Engineer: The target is the DUF306 domain-containing protein from Avrilella dinanensis.

Target sequence: MTKKILTIAFIGLMSVGFTSCKCLNGKNKNETTMIKDFSLEGSEWKLESVGDRKFVKPEQMQSEHIALKFNDGYAGTSDGCNGMSGEYTQTGNQLEFGLFRATRMYCEWELFSVPFSTVKSFRTDGKQIELLNENQQVVATYSKL

Starting minibinder: MSENVDVEIIPLGGGRYIVRFRFKNRKGEERTIDLILEDAKSEKEVRFFAETVAEQIEQNPNVTKIEVEEVNV

Folding the sequences together gives this model.
């Protein structure tokens, strides 16, 4: 329903979406502008969610967050326990990860495993980044460090 | 960069490297862990991985052994 449909108040009351936001809050959450030419190289991000599962720092985990770093053609990250790194390739908004070199250690807390091999693209507004699979579904969400 | 974990990279030739981590565990005892990396494309790749591992060691300094695998995550 668009806002002008809501304006009974004739609008008096309706509907808007207010102009100061250019869009009422009801307008759409997609008013955020995505950056088309964002370069991942040199950027660092912290995990906010894997699929629908929000990151919550396990009590025993010493690090405050799980980072994803892009530098020199390599991506580095962890699942909260094991460190891992591999090559990344970016072409526009397309993004693919190669095989990762990873440690195999045991930790007594819940891990946050991002399925990096399913990632085919990303989108970002510079403050958050979403990694997307081939069906444009969000695999993981990070915020900028 | 981990400031509490010293990293030494020793090339062995043929894409093979020893990565040596020196650190103190939670009791303050000195520890050394060596990884052997194979099929590395360059020392640059090795250094990037080593720094990633050093950060994990700093978070879990009681680790006594680390194994490495190549995975399709």
């Amino acid at each position: 329903m668009t806002k002008k449909i809501l304006t009974i108040a004739f609008i008096g009351l309706m509907s808007v979406g207010f102009t100061s936001c250019k869009c009422l809050n009801g307008k759409n959450k997609n008013e955020t502008t995505m950056i088309k030419d964002f370069s991942l190289e040199g950027s660092e991000w912290k995990l906010e969610s894997v699929g629908d599962r929000k990151f919550v720092k396990p009590e025993q985990m010493q690090s405050e967050h799980i980072a994803l770093k892009f530098n020199d053609g390599y991506a580095g990250t962890s699942d909260g326990c094991n460190g891992m790194s591999g090559e990344y390739t970016q072409t526009g908004n397309q993004l693919e990860f190669g095989l990762f070199r990873a440690t195999r250690m045991y930790c007594e807390w819940e891990l946050f495993s991002v399925p990096f091999s399913t990632v085919k693209s990303f989108r970002t507004d510079g403050k958050q980044i979403e990694l997307l699979n081939e069906n444009q579904q969000v695999v993981a969400t990070y915020s900028k460090l | 960069m981990s400031e509490n974990v010293d990293v030494e990279i020793i090339p062995l030739g043929g894409g093979r490297y020893i990565v040596r981590f020196r650190f103190k565990n939670r009791k303050g005892e000195e520890r050394t862990i060596d990884l052997i990396l194979e099929d590395a494309k360059s020392e640059k790749e090795v250094r990037f991985f080593a720094e990633t591992v050093a950060e994990q060691i700093e978070q879990n300094p009681n680790v006594t052994k680390i194994e490495v695998e190549e995975v399709n995550v």

Analyst: All structures and binding effects here are predictions from computer models, with nothing measured.

Engineer: Take F to Y at position 49, where the binder's helix rests on target R101 and A102. Which binds more strongly, the variant or the starting design?

Analyst: The starting design, by prediction, so it remains the working design. Tyrosine keeps R101 but loses A102, and binder L37 and V68 also leave R101. The added hydroxyl may fit poorly in a spot suited to a plain nonpolar ring.

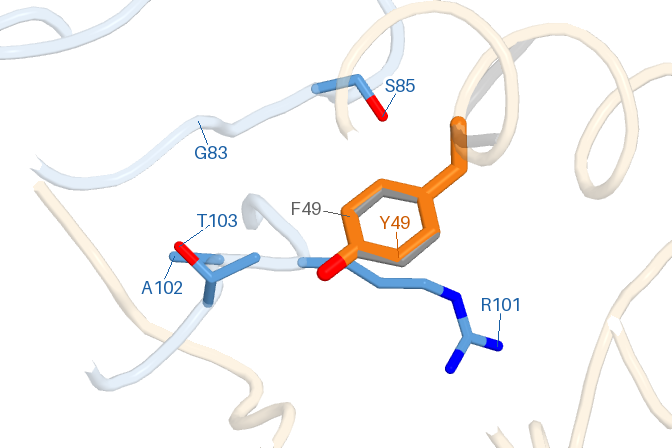
F to Y at position 49 near target R101 and A102, with the old binder overlaid on the new pose, old side chain gray, new orange and target residues blue. Dashes in these pictures mark polar contacts in a single prediction; the description keeps to bonds found in a majority of the models.

Engineer: Binder loop residue E38 hydrogen-bonds through its backbone to target R101. Does E to Q at position 38 compromise binding?

Analyst: No, predicted binding matches, and E38 stays. Glutamine makes the same backbone bond, which presumably needs no side-chain charge.

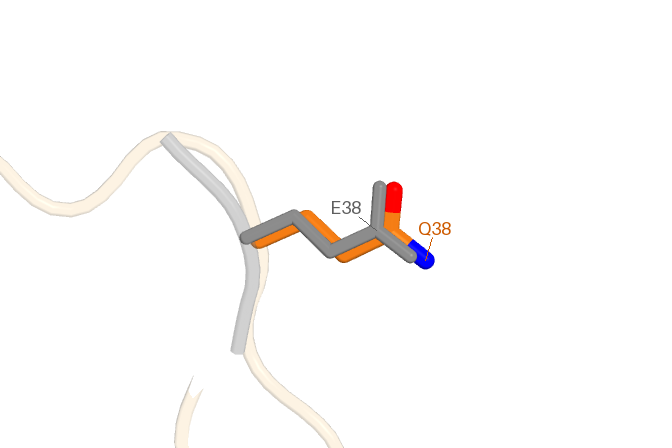
E to Q at position 38, with no target residue close enough to draw.

Engineer: How does N to G at position 60 affect the bound state? That binder loop asparagine only grazes target C107.

Analyst: Its modelled stability is unaltered, so N60 stays. Glycine makes no lasting contact, but there seems to be little to lose.

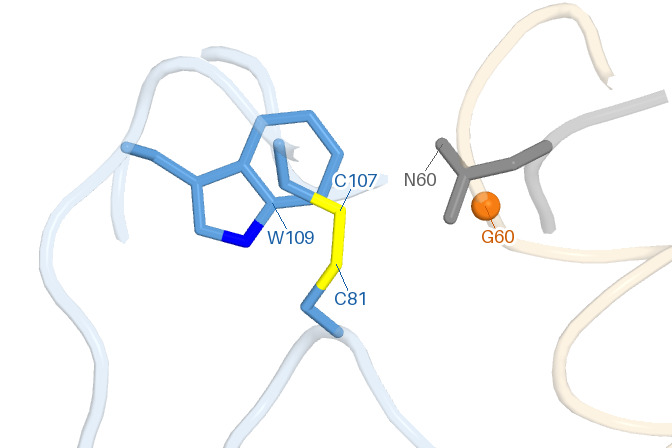
N to G at position 60, with target C81, C107 and W109.

Engineer: Keep, cut or indifferent on E to L at position 70? The glutamate, in the binder's fourth strand, lies against target L99.

Analyst: Keep; predicted binding improves, making this the working design. Leucine packs against target R101 instead, while binder V68 shifts from R101 to T103. Arginine has a hydrocarbon stem beneath its charged tip, which leucine may cover well.

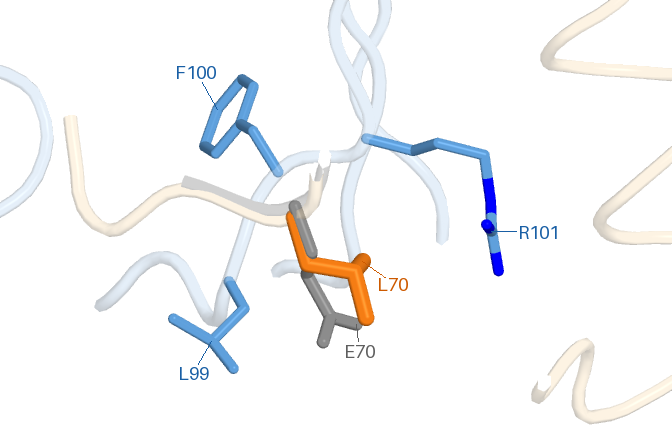
E to L at position 70, with target L99, F100 and R101.

Engineer: Consider V to L at position 53, Q to K at 59 and N to Y at 60. The old residues touch target T103, S63 and, faintly, Y106 and C107, respectively. Does affinity fall?

Analyst: No, computed affinity holds level, and none is adopted. Binder L53 keeps T103, K59 skims Q62 and S63, and Y60 reaches W109 and hydrogen-bonds to Q62's backbone. Binder V63 and I66 lose target M105, so gains and losses may cancel.

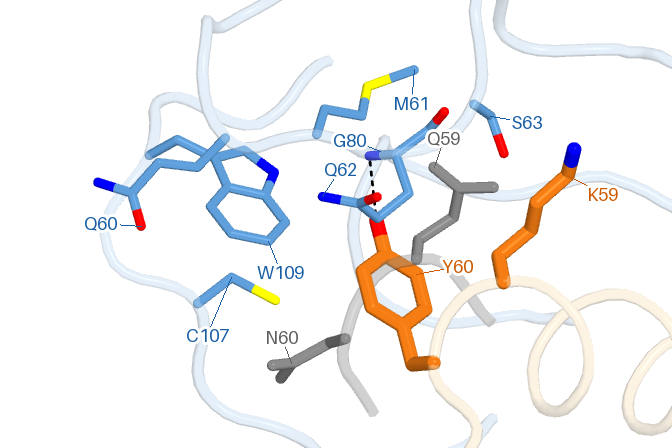
N to Y at position 60 and Q to K at 59, with target Q62, S63 and W109.

Engineer: Rank L to Y at position 70 against the working design, whose leucine sits on target R101.

Analyst: The working design is predicted to bind more strongly, so leucine stays. Tyrosine packs on R101 and adds a hydrogen bond to it, while binder V68 moves back from T103 to R101. A compact aliphatic side chain may simply fit better.

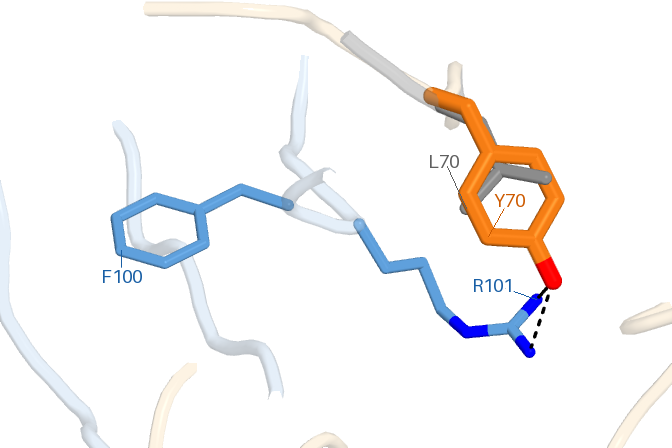
L to Y at position 70, with target F100 and R101.

Engineer: Binder strand residue E69 pairs with the backbone of target A102 and leans on R104. Does E to D at position 69 compromise binding?

Analyst: No, the prediction is comparable, and E69 stays. Aspartate preserves the pairing and forms a salt bridge with R104. The backbone bond probably matters more than side-chain length.

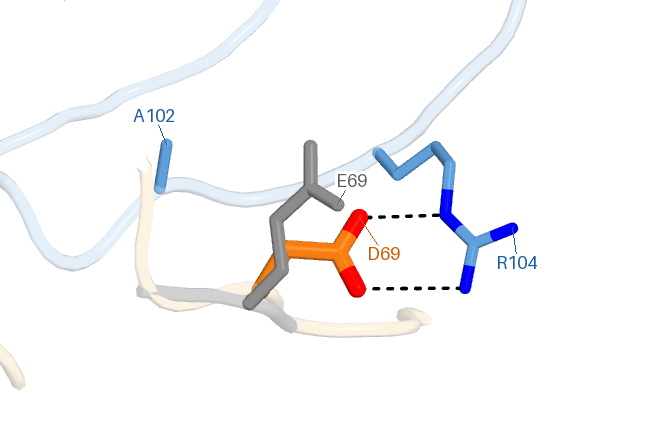
E to D at position 69, with target A102 and R104.

Engineer: What does N to H at position 60 do to the bound state? The asparagine brushes target Y106 and C107.

Analyst: It is predicted to be equally stable, so N60 remains. Histidine settles against target W109, but binder V63 and I66 lose M105, possibly offsetting that.

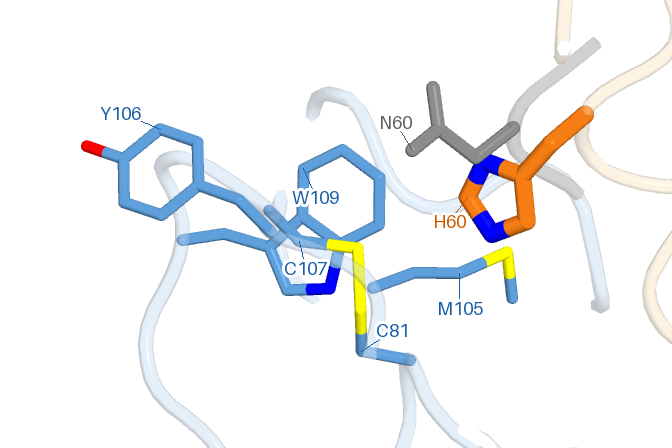
N to H at position 60, with target Y106, C107 and W109.

Engineer: Your call on Q to E at position 59, where the binder's helix meets target S63?

Analyst: Indifferent; modelled binding is flat, and the substitution is dropped. Glutamate hydrogen-bonds to target Q62 and S63 and touches W109. Those bonds may only repay the cost of taking water off a charged group.

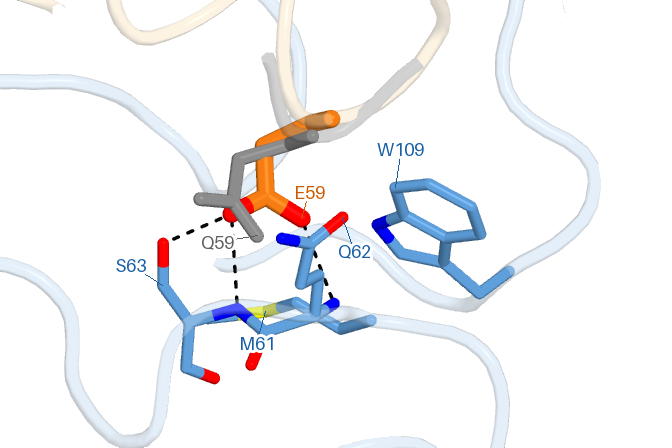
Q to E at position 59, with target Q62, S63 and W109.

Engineer: Now F to H at position 49, I to A at 66 and N to D at 72. Binder F49 contacts target R101 and A102, I66 contacts T103 and M105, and N72 contacts L99. Is affinity reduced?

Analyst: Yes, predicted affinity drops, and the set is discarded. Histidine hydrogen-bonds to target S85 but loses A102, alanine loses T103, and aspartate retains L99. Reduced nonpolar packing is a plausible cause, though no single substitution can be blamed.

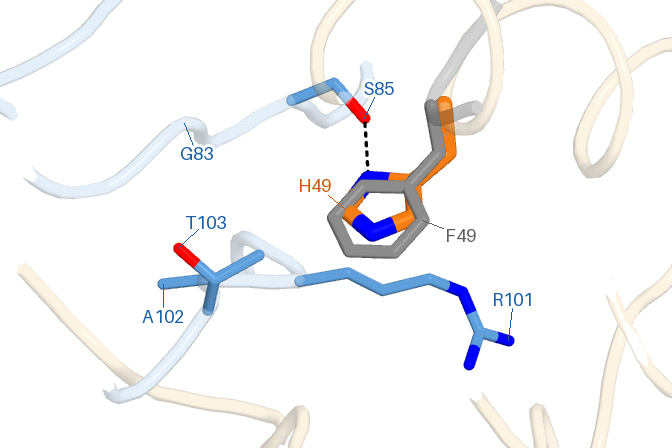
F to H at position 49, with target S85, R101 and A102.

Engineer: Which binds more strongly, V to I at position 53 or the working design, with its helix valine on target T103?

Analyst: Neither; they look equivalent in the model, so valine stays. Isoleucine adds target G83 while binder T52 loses it, suggesting the extra bulk merely redistributes packing.

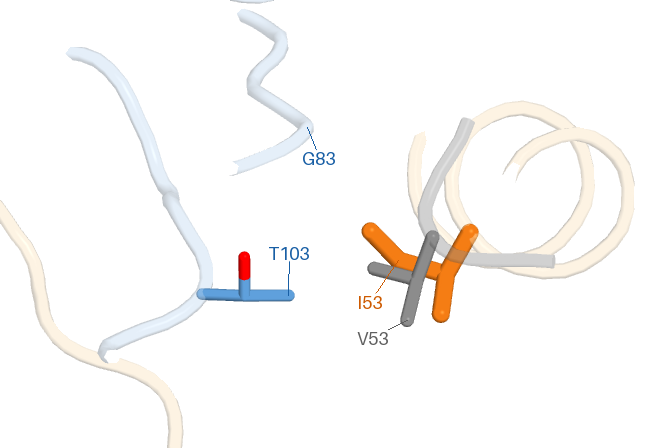
V to I at position 53, with target G83 and T103.

Engineer: Does Q to K at position 59, on its own, compromise binding? The glutamine rests on target S63.

Analyst: No, it is a predicted improvement and joins the working design. Lysine scarcely touches target Q62 and S63, but binder Q56 gains hydrogen bonds to T103 and the backbone of G83. The benefit may be indirect, and it is absent in the earlier combination with L53 and Y60.

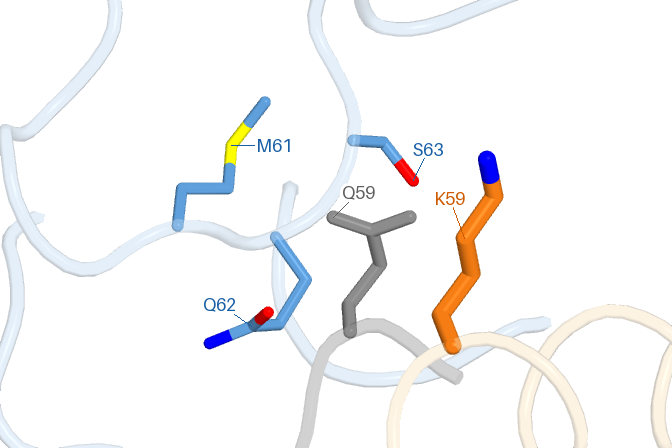
Q to K at position 59, with target M61, Q62 and S63.

Engineer: How does the bound state respond to T to I at position 52, V to A at 53 and I to M at 66? Binder T52 lies on target G83 and M84, and the other two on T103.

Analyst: It is stabilised in the prediction, and all three carry forward. Isoleucine extends to target K69 and G76, alanine nearly withdraws from T103, and methionine spans T103 and M105. Binder F49 gains T103, though Q56 loses its new hydrogen bonds. Glycines leave the target's sheet exposed, which may suit a larger nonpolar side chain, but the credit belongs to the set.

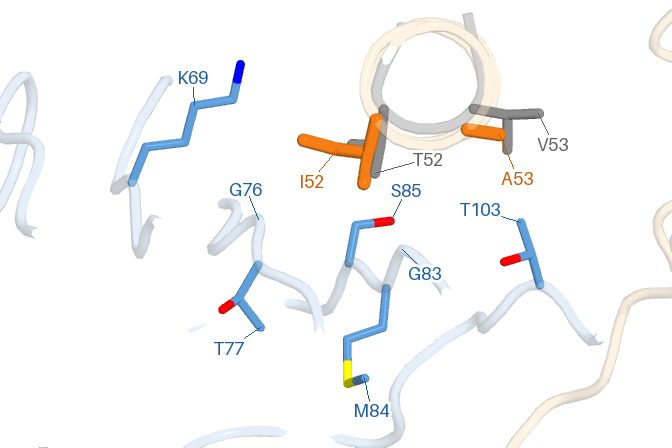
T to I at position 52 and V to A at 53, with target K69, G76, G83 and T103.

Engineer: Keep, cut or indifferent on F to N at position 48, A to H at 53 and M to L at 66? Binder F48 covers target K69, Y74, A75, G76 and S85, A53 grazes T103, and M66 meets T103 and M105.

Analyst: Cut; predicted binding worsens sharply. Asparagine holds only Y74, histidine packs on G83 and T103, and leucine keeps methionine's partners. Binder F49 also loses A102 and T103. Removing the broad ring at 48 is a likely cause, although crowding at 53 could contribute.

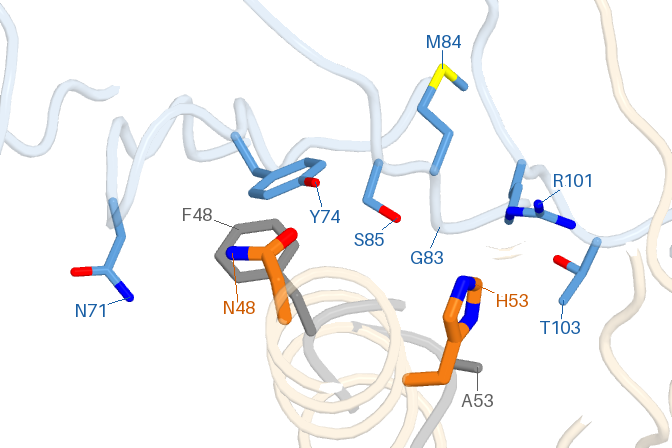
F to N at position 48 and A to H at 53, with target Y74, G83 and T103.

Engineer: Take F to R at position 49, I to L at 52 and L to F at 70. Binder F49 lies along target R101 to T103, I52 on K69, G76, G83 and M84, and L70 on R101. Does affinity decrease?

Analyst: Yes, predicted affinity falls steeply, and the working design stands. The model cannot place this binder reliably, so there are no contacts to interpret. An arginine beside target R101 could be repelled, but that is conjecture with three simultaneous changes.

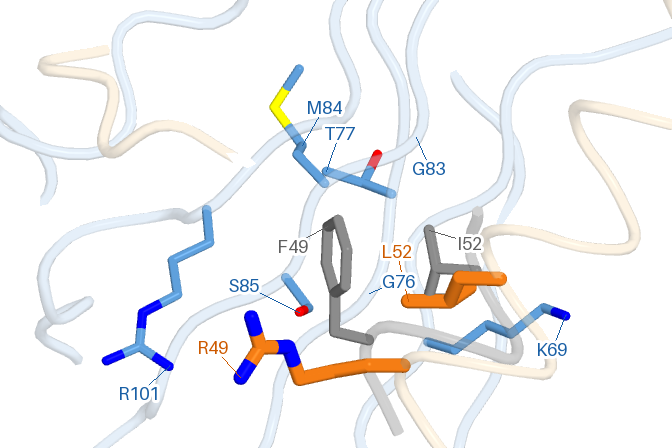
I to L at position 52 and F to R at 49, with target G76, G83 and R101.

Engineer: Rank V to T at position 73. The binder's terminal valine packs on target M84, F100 and F116 and backbone-bonds to S117.

Analyst: The two look equivalent computationally, so valine remains. Threonine loses M84 and S117 but keeps both phenylalanines and hydrogen-bonds to F116's backbone. Its similar branched shape probably suffices.

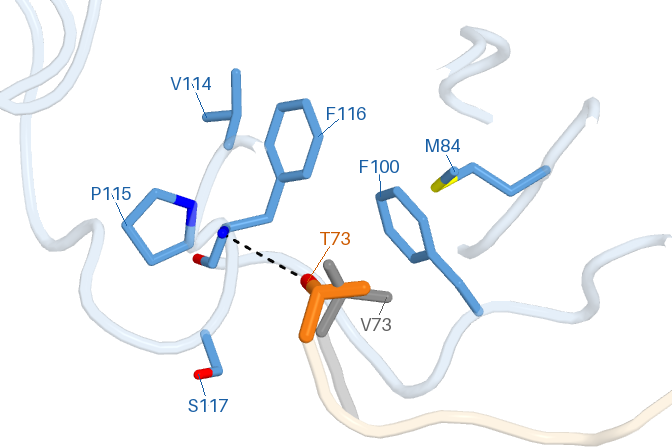
V to T at position 73, with target M84, F100, F116 and S117.

Engineer: Binder helix residue K44 touches target Y74 and forms a salt bridge with target D72. Does K to Y at position 44 compromise binding?

Analyst: No, predicted binding matches, and lysine is retained. Tyrosine keeps both neighbours and hydrogen-bonds to target N71 and D72, apparently compensating for the salt bridge.

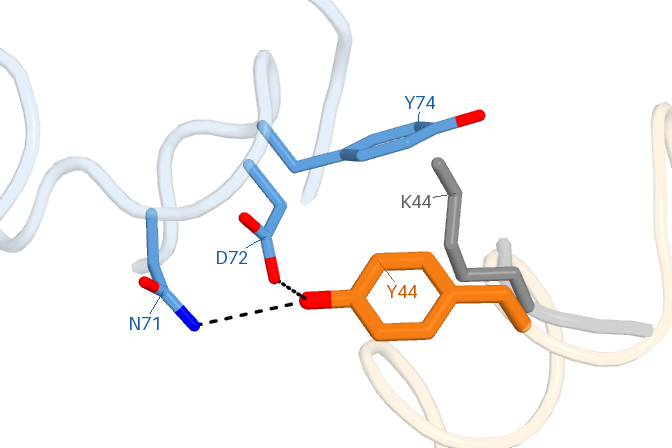
K to Y at position 44, with target N71, D72 and Y74.

Engineer: How would you characterise E to I at position 38, Q to G at 56 and E to F at 69? Binder E38 backbone-bonds to target R101, Q56 rests on N82 and G83, and E69 pairs with A102 and salt-bridges R104.

Analyst: The modelled bound state is no more or less stable, so none carries forward. The backbone bonds at 38 and 69 survive. Glycine gives up N82 and G83, while phenylalanine lies along A102 to R104, perhaps making up for that and the lost salt bridge.

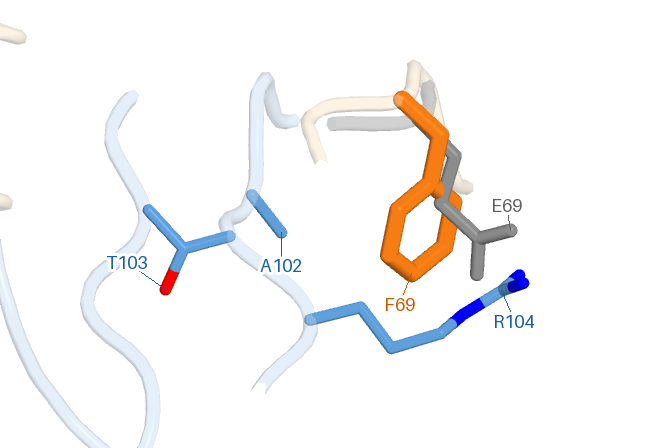
E to F at position 69, with target A102, T103 and R104.

Engineer: Which design is best overall?

Analyst: The working design with I52, A53, K59, M66 and L70, predicted to bind far more strongly than the start.

Final sequence: MSENVDVEIIPLGGGRYIVRFRFKNRKGEERTIDLILEDAKSEKEVRFFAEIAAEQIEKNPNVTKMEVELVNV

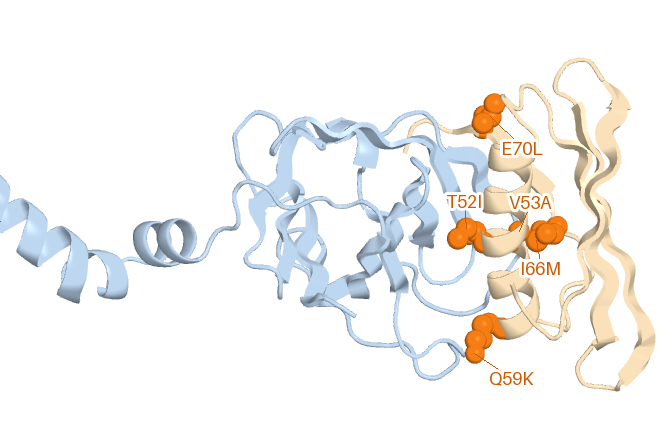
The final complex, target pale blue and binder pale orange, with side chains changed from the start as orange spheres.

Engineer: What does this target want from a binder?

Analyst: The predictions favor nonpolar helix residues over its sheet: F48 on target Y74 to G76, F49 on R101 to T103, and I52 over G76 and G83, the last supported only together with A53 and M66. Alongside, binder residues 67, 69 and 71 pair through their backbones with target R104, A102 and F100, and leucine suits position 70 beside R101. Lysine is favored at 59, depending on its neighbours, while 38, 44, 60, 69 and 73 tolerate the changes tried.

The predictions argue against tyrosine at 49 or 70, and against combinations that put polar or charged residues in place of F48 or F49. Extra hydrogen bonds alone are no reliable route to stronger predicted binding.